Binder design against a DUF721 domain-containing protein: which mutations help, and why?

The target is a DUF721 domain-containing protein from Bacteroidales, possibly a single domain of it: MSRIERKQAISIGDALKEMFKRSKASATHNTRRIFMAWDEASGAREFTIKKYFRAGVLYITVKSSVLATQLNMQKTWLLEKINTILSDDPLFIKDDANVGFVNELRIK

The starting binder is a nanobody, numbered straight along the chain rather than by an antibody scheme: QVQLVESGGGLVQAGGSLRLSCAASGRTFSNYVMGWFRQAPGKEREIVGAIRWSSGSTYYADSVRGRVTISRDYAQNTVYLQMNSLKPEDTAVYYCAAEDERRARYTFLAAFFDYWGQGTQVTVSS

Modelled complex:
Amino acid sequence: MSRIERKQAISIGDALKEMFKRSKASATHNTRRIFMAWDEASGAREFTIKKYFRAGVLYITVKSSVLATQLNMQKTWLLEKINTILSDDPLFIKDDANVGFVNELRIK
Amino acid sequence: QVQLVESGGGLVQAGGSLRLSCAASGRTFSNYVMGWFRQAPGKEREIVGAIRWSSGSTYYADSVRGRVTISRDYAQNTVYLQMNSLKPEDTAVYYCAAEDERRARYTFLAAFFDYWGQGTQVTVSS
């Protein structure tokens, strides 16, 4: 009850992770963290129309083919940055069975 | 205000090397990400590589991986692009560009860069 702020046993971040793992909401939560990591890594939030994640693949649709071309030229770098952001994200549930790190990036 | 002037372009045979320079003037060079872009006729402008002036951290596009090096010289306020093992596909106008590193992103879209040089032609003959 009142001990949630005590460190070493349970932090707010740790308590949220445990709740999500038990509730099976962790996949939806992790997908949101992945979409936020795209926005941060790419800097292209304003140009992104649609984001979709399934089976380790992040699908991105952007406003123009010029933007898609430029982003695709940097795909390897982008994927590495996204997963670094997720690795450093205290709210990302790294051991989730269904939604984990991004294995592949597809941009159109 | 930042002014960028590229130099060092020219004609070179395939397999050769070329070093481009970007002389930067204005205030606060240490607060910029410096990028090298190129544009071949009929193609979109593409990132070649970038360097964060403050840390020296670099990025290189996959198309030039292992063949280019970007470096900086504080005393001359200059950024260099060393290109080795040049190919006919490297023929393009090369541009130096700059953006404020406090607004910089992890990607390097041409639309993000505020300042551009006039460009220098690199032609690689077979």

Where does the nanobody sit? It covers a mostly helical surface of the target. One part runs from E40 to F47, with G43 in a loop; the other is the helical stretch from V66 to K81, a mix of greasy residues (V66, L67, L71, L78), polar ones (Q70, Q74, T76) and the broad aromatic W77. The binder's long third loop, CDR3, supplies most of the contacts. Y106 lies against the target's E40, A41 and K81, T107 reaches S42 and L78, L109 rests on Q70 and L71, and R105 and F112 both touch G43. Backbone hydrogen bonds from Y106, F108 and A110 go to the target's W77, Q74 and Q70. From outside CDR3, Y59 packs on Q74 and W77, E44 and E46 touch V66 and M73, I47 touches Q74, and D62 hydrogen-bonds to T76.

How is binding judged? Calls of stronger or weaker binding here come from scoring the interfaces of predicted structures; both the structures and the outcomes are computed, and nothing has been measured.

Each design below is compared with the template, meaning the best design up to that point.

1. What does F112 contribute near the end of CDR3? In the template its aromatic ring packs on the target's G43. The mutation F112→S puts a small polar side chain there instead. The design is expected to be a much weaker binder, so the template stays as it was. The model finds no dependable placement for S112, so no new contacts can be read. The likely reason is the loss of a large greasy surface, which serine cannot replace.

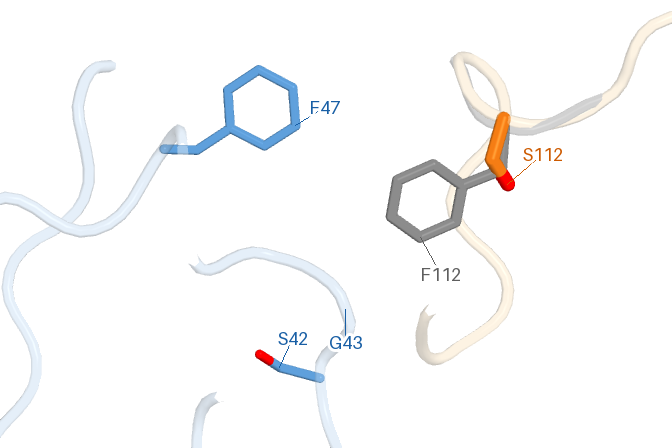
Close-up of F112→S laid onto the earlier design's pose, with the old side chain in gray, the new one in orange and the target's S42, G43 and F47 in blue. Here and below, any dashes link polar atoms that lie close in one sampled model; the description keeps to bonds found in a majority of the models.

2. Can a long, charged side chain stand in for the tyrosine at 106? Y106 packs on the target's E40, A41 and K81, and its backbone hydrogen-bonds to W77. The mutation is Y106→K. Predicted affinity decreases sharply, and the template is kept. K106 has no reliable position in the model. Lysine lacks the aromatic ring and brings a positive charge close to the target's own K81, which probably suits this spot poorly.

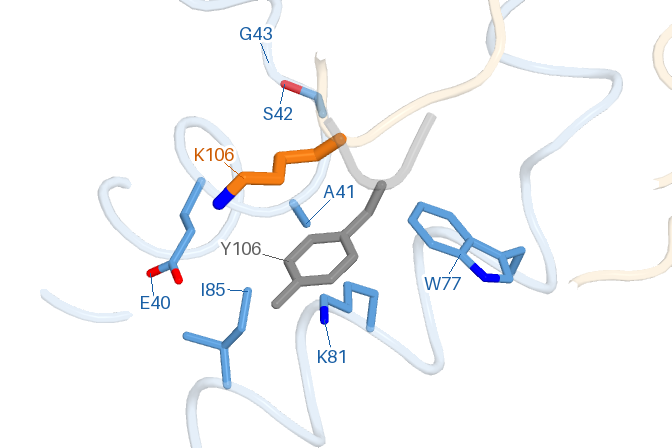
Close-up of Y106→K, with the target's E40, A41, S42, G43, W77, K81 and I85 drawn.

3. Is there room for a longer polar side chain at 107? T107 is a compact residue in CDR3. Its side chain hydrogen-bonds to the backbone of the target's S42, and it packs on S42 and L78. The mutation T107→Q keeps the polarity but adds length. The modelled interaction gets much weaker, and T107 remains in the template. Where Q107 would settle is unclear. Since glutamine can also hydrogen-bond, its extra size is the likelier problem.

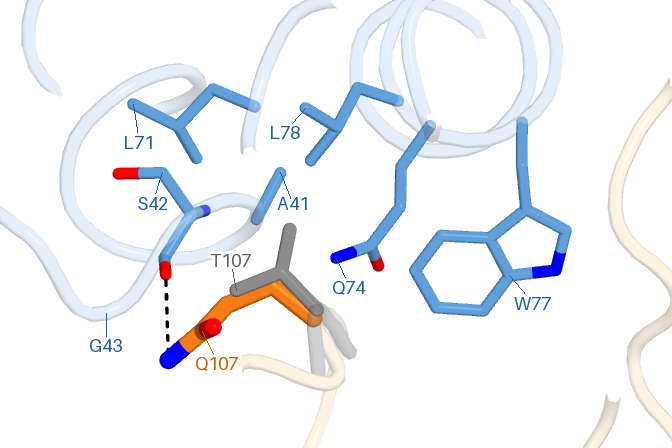
Close-up of T107→Q, with the target's A41, S42, G43, L71, Q74, W77 and L78 drawn.

4. What if the side chain at 107 is about as long as glutamine but negatively charged? The mutation is T107→E, in place of the same threonine that contacts the target's S42 and L78. This design too is predicted to bind far more weakly, and it is not carried forward. The model gives E107 no trustworthy contacts. Size may again be the obstacle, with a charge now added beside the greasy L78.

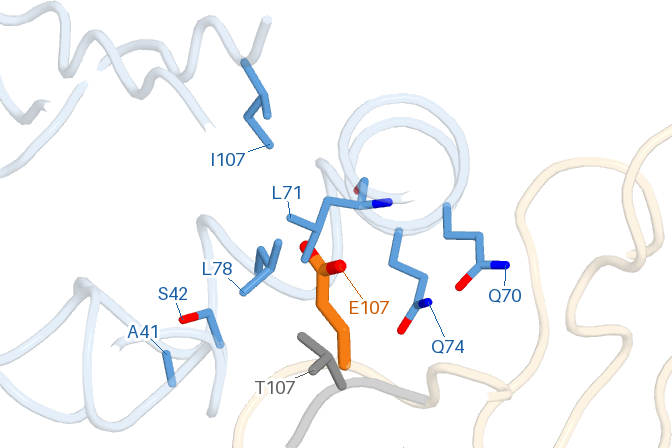
Close-up of T107→E laid onto the earlier design's pose, with the target's A41, S42, Q70, L71, Q74, L78 and I107 drawn.

5. Can a position that does little be given a job? A111, in CDR3, has no steady contact with the target. The mutation A111→I replaces its very small side chain with a larger greasy one. The design is expected to be a stronger binder, and I111 enters the template. The new side chain packs on the target's F47. Isoleucine probably helps by covering greasy surface that alanine is too small to reach.

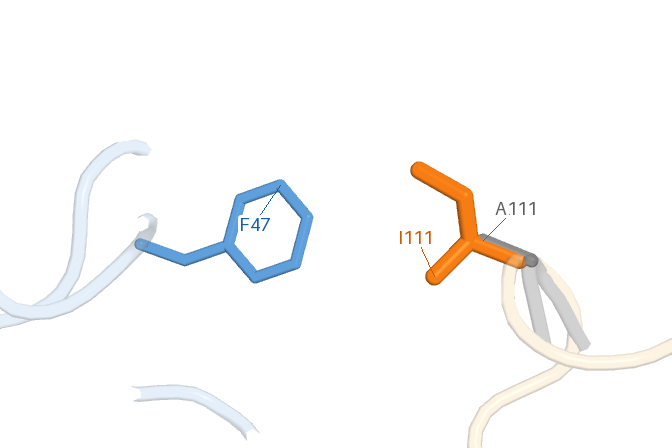
Close-up of A111→I, with the target's F47 drawn.

6. How does CDR3 respond when three of its aromatic residues change together? Y106→R replaces a ring that packs on the target's E40, A41, K81 and, in this template, I85. F108→T replaces one that packs on Q74, where the F108 backbone also hydrogen-bonds. F112→L replaces the one on G43. Predicted affinity falls a long way, and none of the three mutations is kept. No new contact is modelled with confidence. Losing so much aromatic surface probably hurts, but the shares of the three cannot be separated.

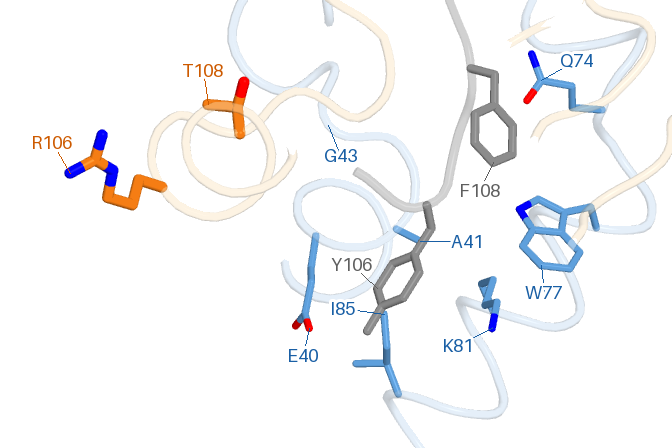
Close-up of Y106→R and F108→T laid onto the earlier design's pose, with the target's E40, A41, G43, Q74, W77, K81 and I85 drawn.

7. What follows from changing three neighbours, 105 to 107, at once? R105→K swaps one positive residue for another at the target's G43. Y106→A removes the ring resting on E40, A41, K81 and I85. T107→K puts a long charged chain where threonine meets S42 and L78. The design is predicted to be a much weaker binder, and the template is unchanged. All three new residues lack a settled placement. The missing ring and the oversized residue at 107 are both plausible causes, but this design cannot tell them apart.

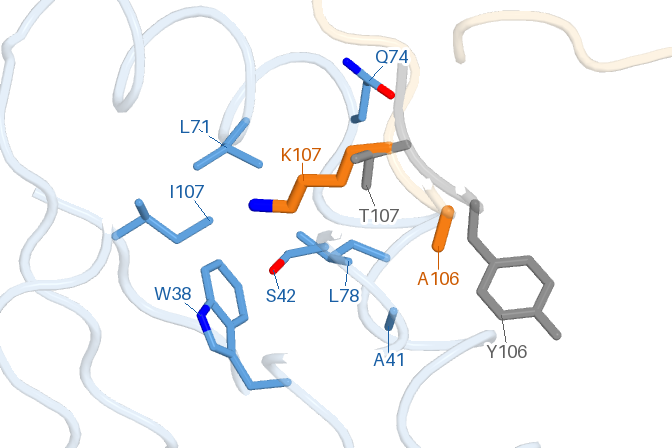
Close-up of T107→K and Y106→A laid onto the earlier design's pose, with the target's W38, A41, S42, L71, Q74, L78 and I107 drawn.

8. Could less side chain at 107 work, alongside changes in the other two loops? T107→G gives up the side-chain hydrogen bond to S42 and the packing on S42 and L78. Y59→F, in CDR2, keeps the ring that lies on the target's W77 but drops its hydroxyl. F29→D, in CDR1, alters a residue with no steady contact. The modelled interaction gets stronger, and all three mutations join the template. G107 now shares a backbone hydrogen bond with A41, F59 packs on Q74 as well as W77, and L109 gains L67, while I47 loses Q74 and Y106 loses E40. D29 still has no steady contact. Glycine may let the loop sit closer, but the gain belongs to the set, not to any one member.

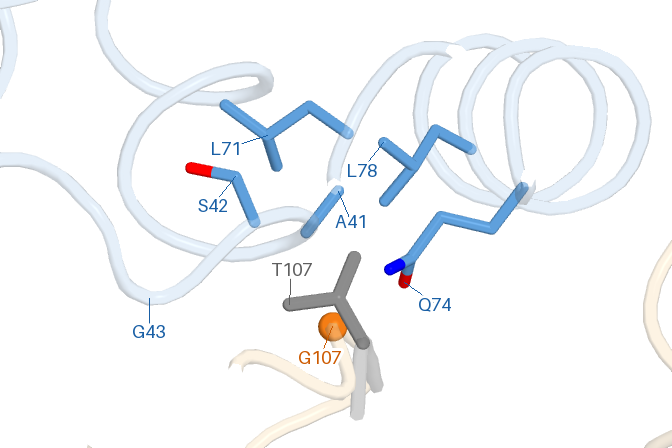
Close-up of T107→G, with the target's A41, S42, G43, L71, Q74 and L78 drawn.

9. What happens when contacts in CDR2 and at both ends of the CDR3 patch change together? F59→L replaces the ring on the target's Q74 and W77. R105→N shortens and neutralises the residue at G43. I111→H puts a more polar ring where isoleucine packs on F47. Predicted affinity drops heavily, and the template keeps F59, R105 and I111. None of the replacements has a dependable position. Each one gives up size, charge or greasiness, and the blame cannot be divided among them here.

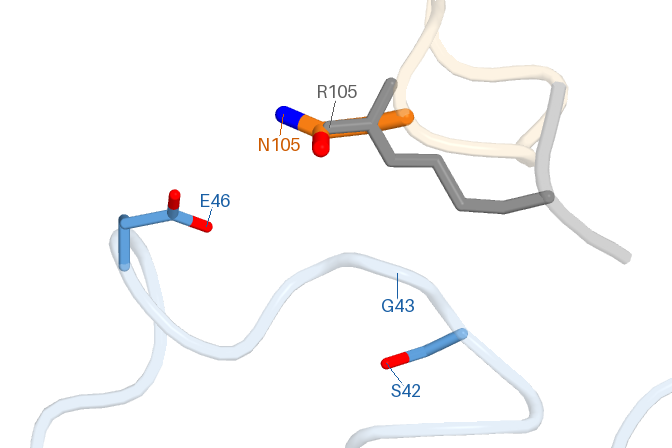
Close-up of R105→N laid onto the earlier design's pose, with the target's S42, G43 and E46 drawn.

10. Can the side chain at 110 add to what its backbone already does? A110, in the middle of CDR3, hydrogen-bonds to the target's Q70 through its backbone only. The mutation A110→T adds a small side chain with a hydroxyl. The design is expected to be a stronger binder, and T110 is carried forward. The backbone bond stays, and the threonine side chain adds packing on Q70 and a hydrogen bond to it. F112 also gains contact with F47, while E44 loses T69. A small polar group facing a polar glutamine is the likely benefit.

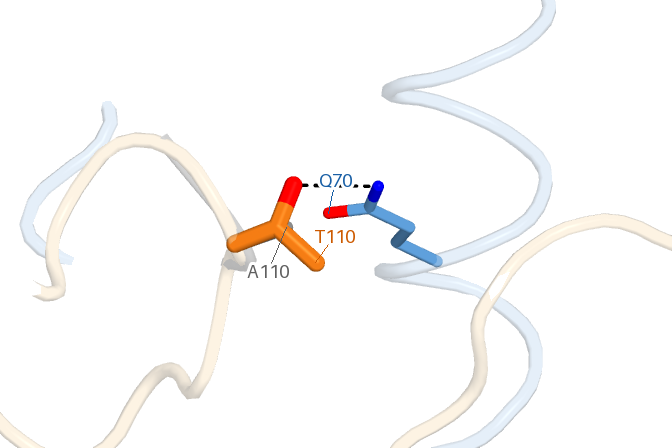
Close-up of A110→T, with the target's Q70 drawn.

11. Does 107 need glycine's freedom, or just a compact residue? G107 shares a backbone hydrogen bond with the target's A41. The mutation G107→P brings in a rigid ring. This design is predicted to be far weaker, and glycine stays. P107 does pack on S42, Q74 and L78, and E44 and I47 pick up T69 and Q74. However, the backbone bonds from 107 and 106 to A41 disappear, as do the packing of Y106 on A41 and of R105 on G43. Proline's stiffness probably disturbs the loop, and the added packing does not make up for it.

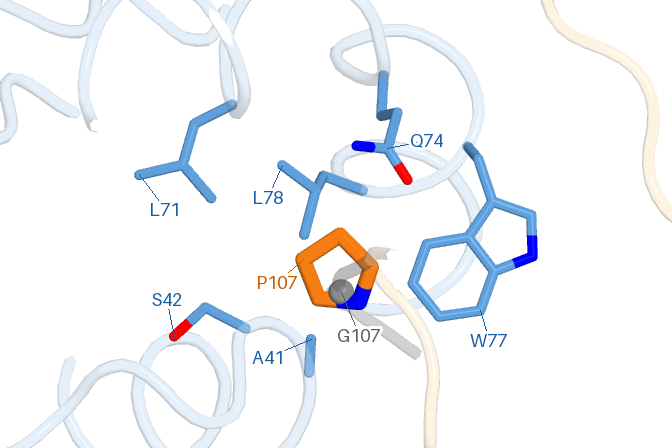
Close-up of G107→P, with the target's A41, S42, L71, Q74, W77 and L78 drawn.

12. Would an aromatic ring at 107 find a partner on the target? The mutation G107→Y sets a large side chain where glycine offers only its backbone bond to A41. The modelled interaction gets much weaker, and the template does not change. Y107 cannot be placed with confidence. The simplest reading is again one of size: this spot seems too tight for a bulky residue.

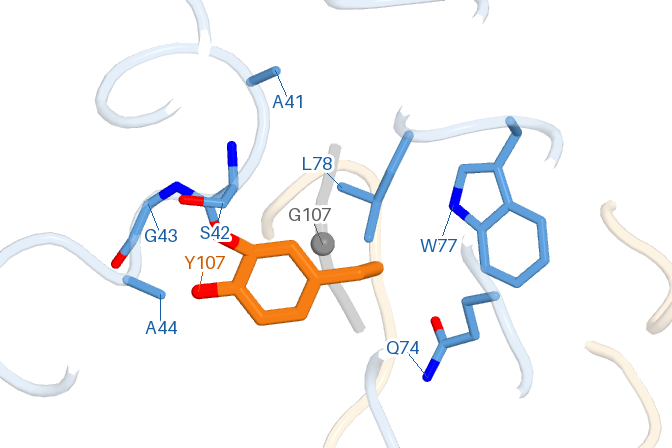
Close-up of G107→Y, with the target's A41, S42, G43, A44, Q74, W77 and L78 drawn.

13. Is the ring at 59 needed, or would any greasy side chain do? F59 packs on the target's Q74 and W77. F59→L, seen earlier only in company, is now made alone. Predicted affinity decreases greatly, so F59 remains. L59 still touches W77 but loses Q74, and F108 loses its packing on both residues. New contacts from E44 to T69 and from G107 to the backbone of S42 do not compensate. A flat ring probably suits the aromatic W77 better than leucine does.

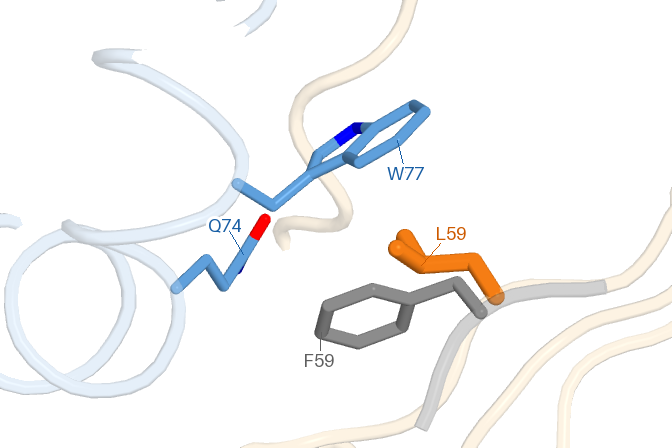
Close-up of F59→L, with the target's Q74 and W77 drawn.

14. Is it the bulk or the polarity of T110 that matters? T110 hydrogen-bonds to the target's Q70 through both backbone and side chain, and packs on it. The mutation T110→I adds some bulk and removes the hydroxyl. The design is expected to be a much weaker binder, and threonine is retained. I110 has no clear placement. A greasy side chain facing Q70 is a probable drawback. Loss of the side-chain bond cannot be the whole story, because alanine lacked it too and was tolerated.

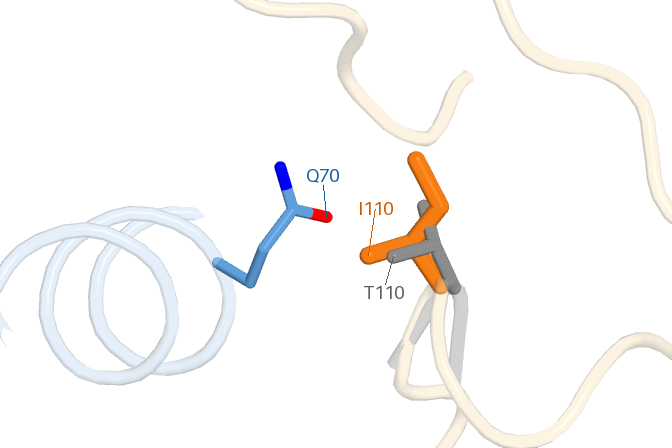
Close-up of T110→I, with the target's Q70 drawn.

15. Can CDR2 gain more from W77 through position 58? T58 only grazes the target's W77. The mutation T58→L offers a larger, greasier side chain. Predicted affinity is essentially unchanged, and the template keeps T58. L58 makes the same marginal contact, while L109 loses its packing on L67. Greasiness probably adds little where the side chain hardly meets the target.

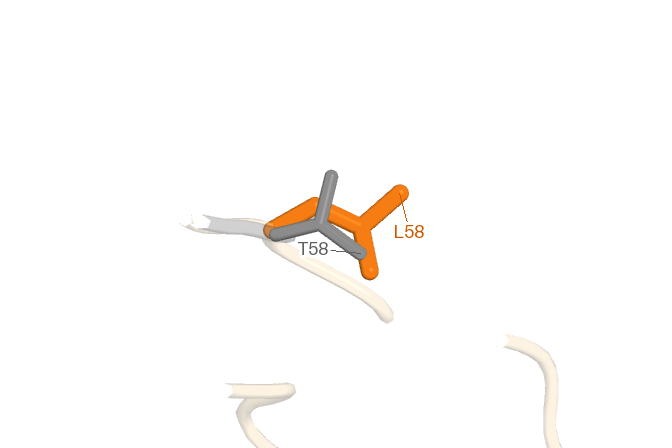
Close-up of T58→L, where no target residue is close enough to be drawn.

16. Would a ring serve better than leucine at 109? L109 packs on the target's L67, Q70 and L71. The mutation L109→Y introduces a larger side chain with a hydroxyl. The design is predicted to bind much more weakly, and L109 stays. The model is unsure where Y109 goes. Leucine's moderate size and fully greasy character probably match L67 and L71 better.

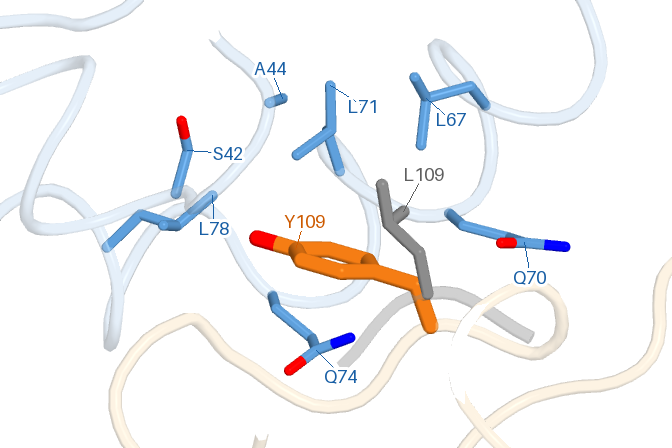
Close-up of L109→Y, with the target's S42, A44, L67, Q70, L71, Q74 and L78 drawn.

17. Could a fairly short acidic residue be accepted at 107? The mutation G107→D replaces the glycine that is bonded to A41 through its backbone. A marked loss of predicted affinity follows, and G107 is kept. D107 has no reliable contacts. Aspartate is shorter than glutamate but still brings both bulk and charge where glycine has neither, and either could be the cause.

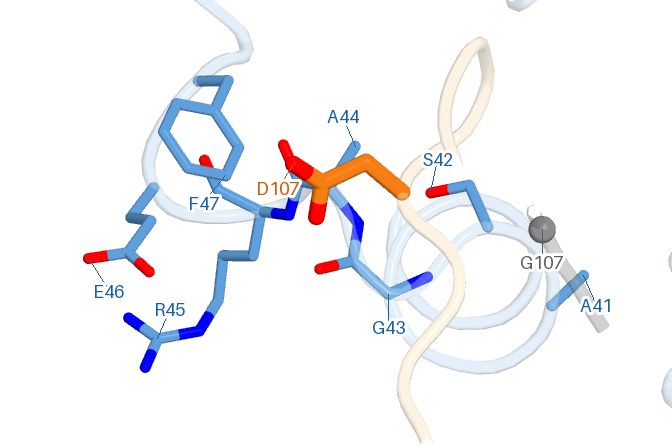
Close-up of G107→D laid onto the earlier design's pose, with the target's A41, S42, G43, A44, R45, E46 and F47 drawn.

Which design comes out on top? It is the template that gained T110, carrying F29→D, Y59→F, T107→G, A110→T and A111→I, and it is expected to be a much stronger binder than the starting nanobody: QVQLVESGGGLVQAGGSLRLSCAASGRTDSNYVMGWFRQAPGKEREIVGAIRWSSGSTFYADSVRGRVTISRDYAQNTVYLQMNSLKPEDTAVYYCAAEDERRARYGFLTIFFDYWGQGTQVTVSS

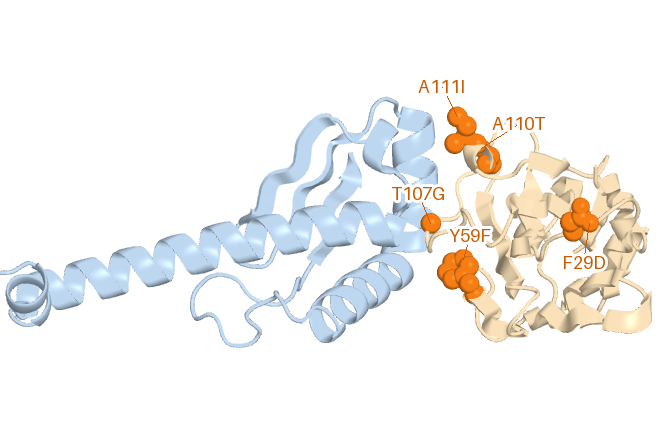
The whole final complex, with the target in pale blue, the binder in pale orange and the side chains that differ from the start as orange spheres.

What does this target want from a binder? The predictions favor a CDR3 that lies closely along the target, held by backbone hydrogen bonds to A41, Q70, Q74 and W77. At 106 they favor tyrosine: lysine alone fails, and arginine and alanine fail in company. At 107 they favor a very compact residue. Threonine is workable and glycine sits in the best design, though glycine arrived with other mutations; long, bulky, charged or rigid replacements all do badly.

At 109, leucine suits the greasy L67 and L71. At 110, a small polar threonine suits Q70, alanine is acceptable, and isoleucine is not. At 111, isoleucine makes use of F47; histidine was tried only alongside other changes. At 112, the large aromatic phenylalanine is favored over serine, while leucine there was never tested alone. In CDR2, an aromatic residue at 59 belongs against W77, and leucine is a poor substitute. Position 58 appears to matter little.

Some questions stay open. R105 and F108 changed only in groups that failed, so keeping them is the cautious choice rather than a proven need. The effect of D29 is also unknown, since it touches nothing steadily and came with other mutations. E44, E46 and D62 make contacts in the best design but were never varied.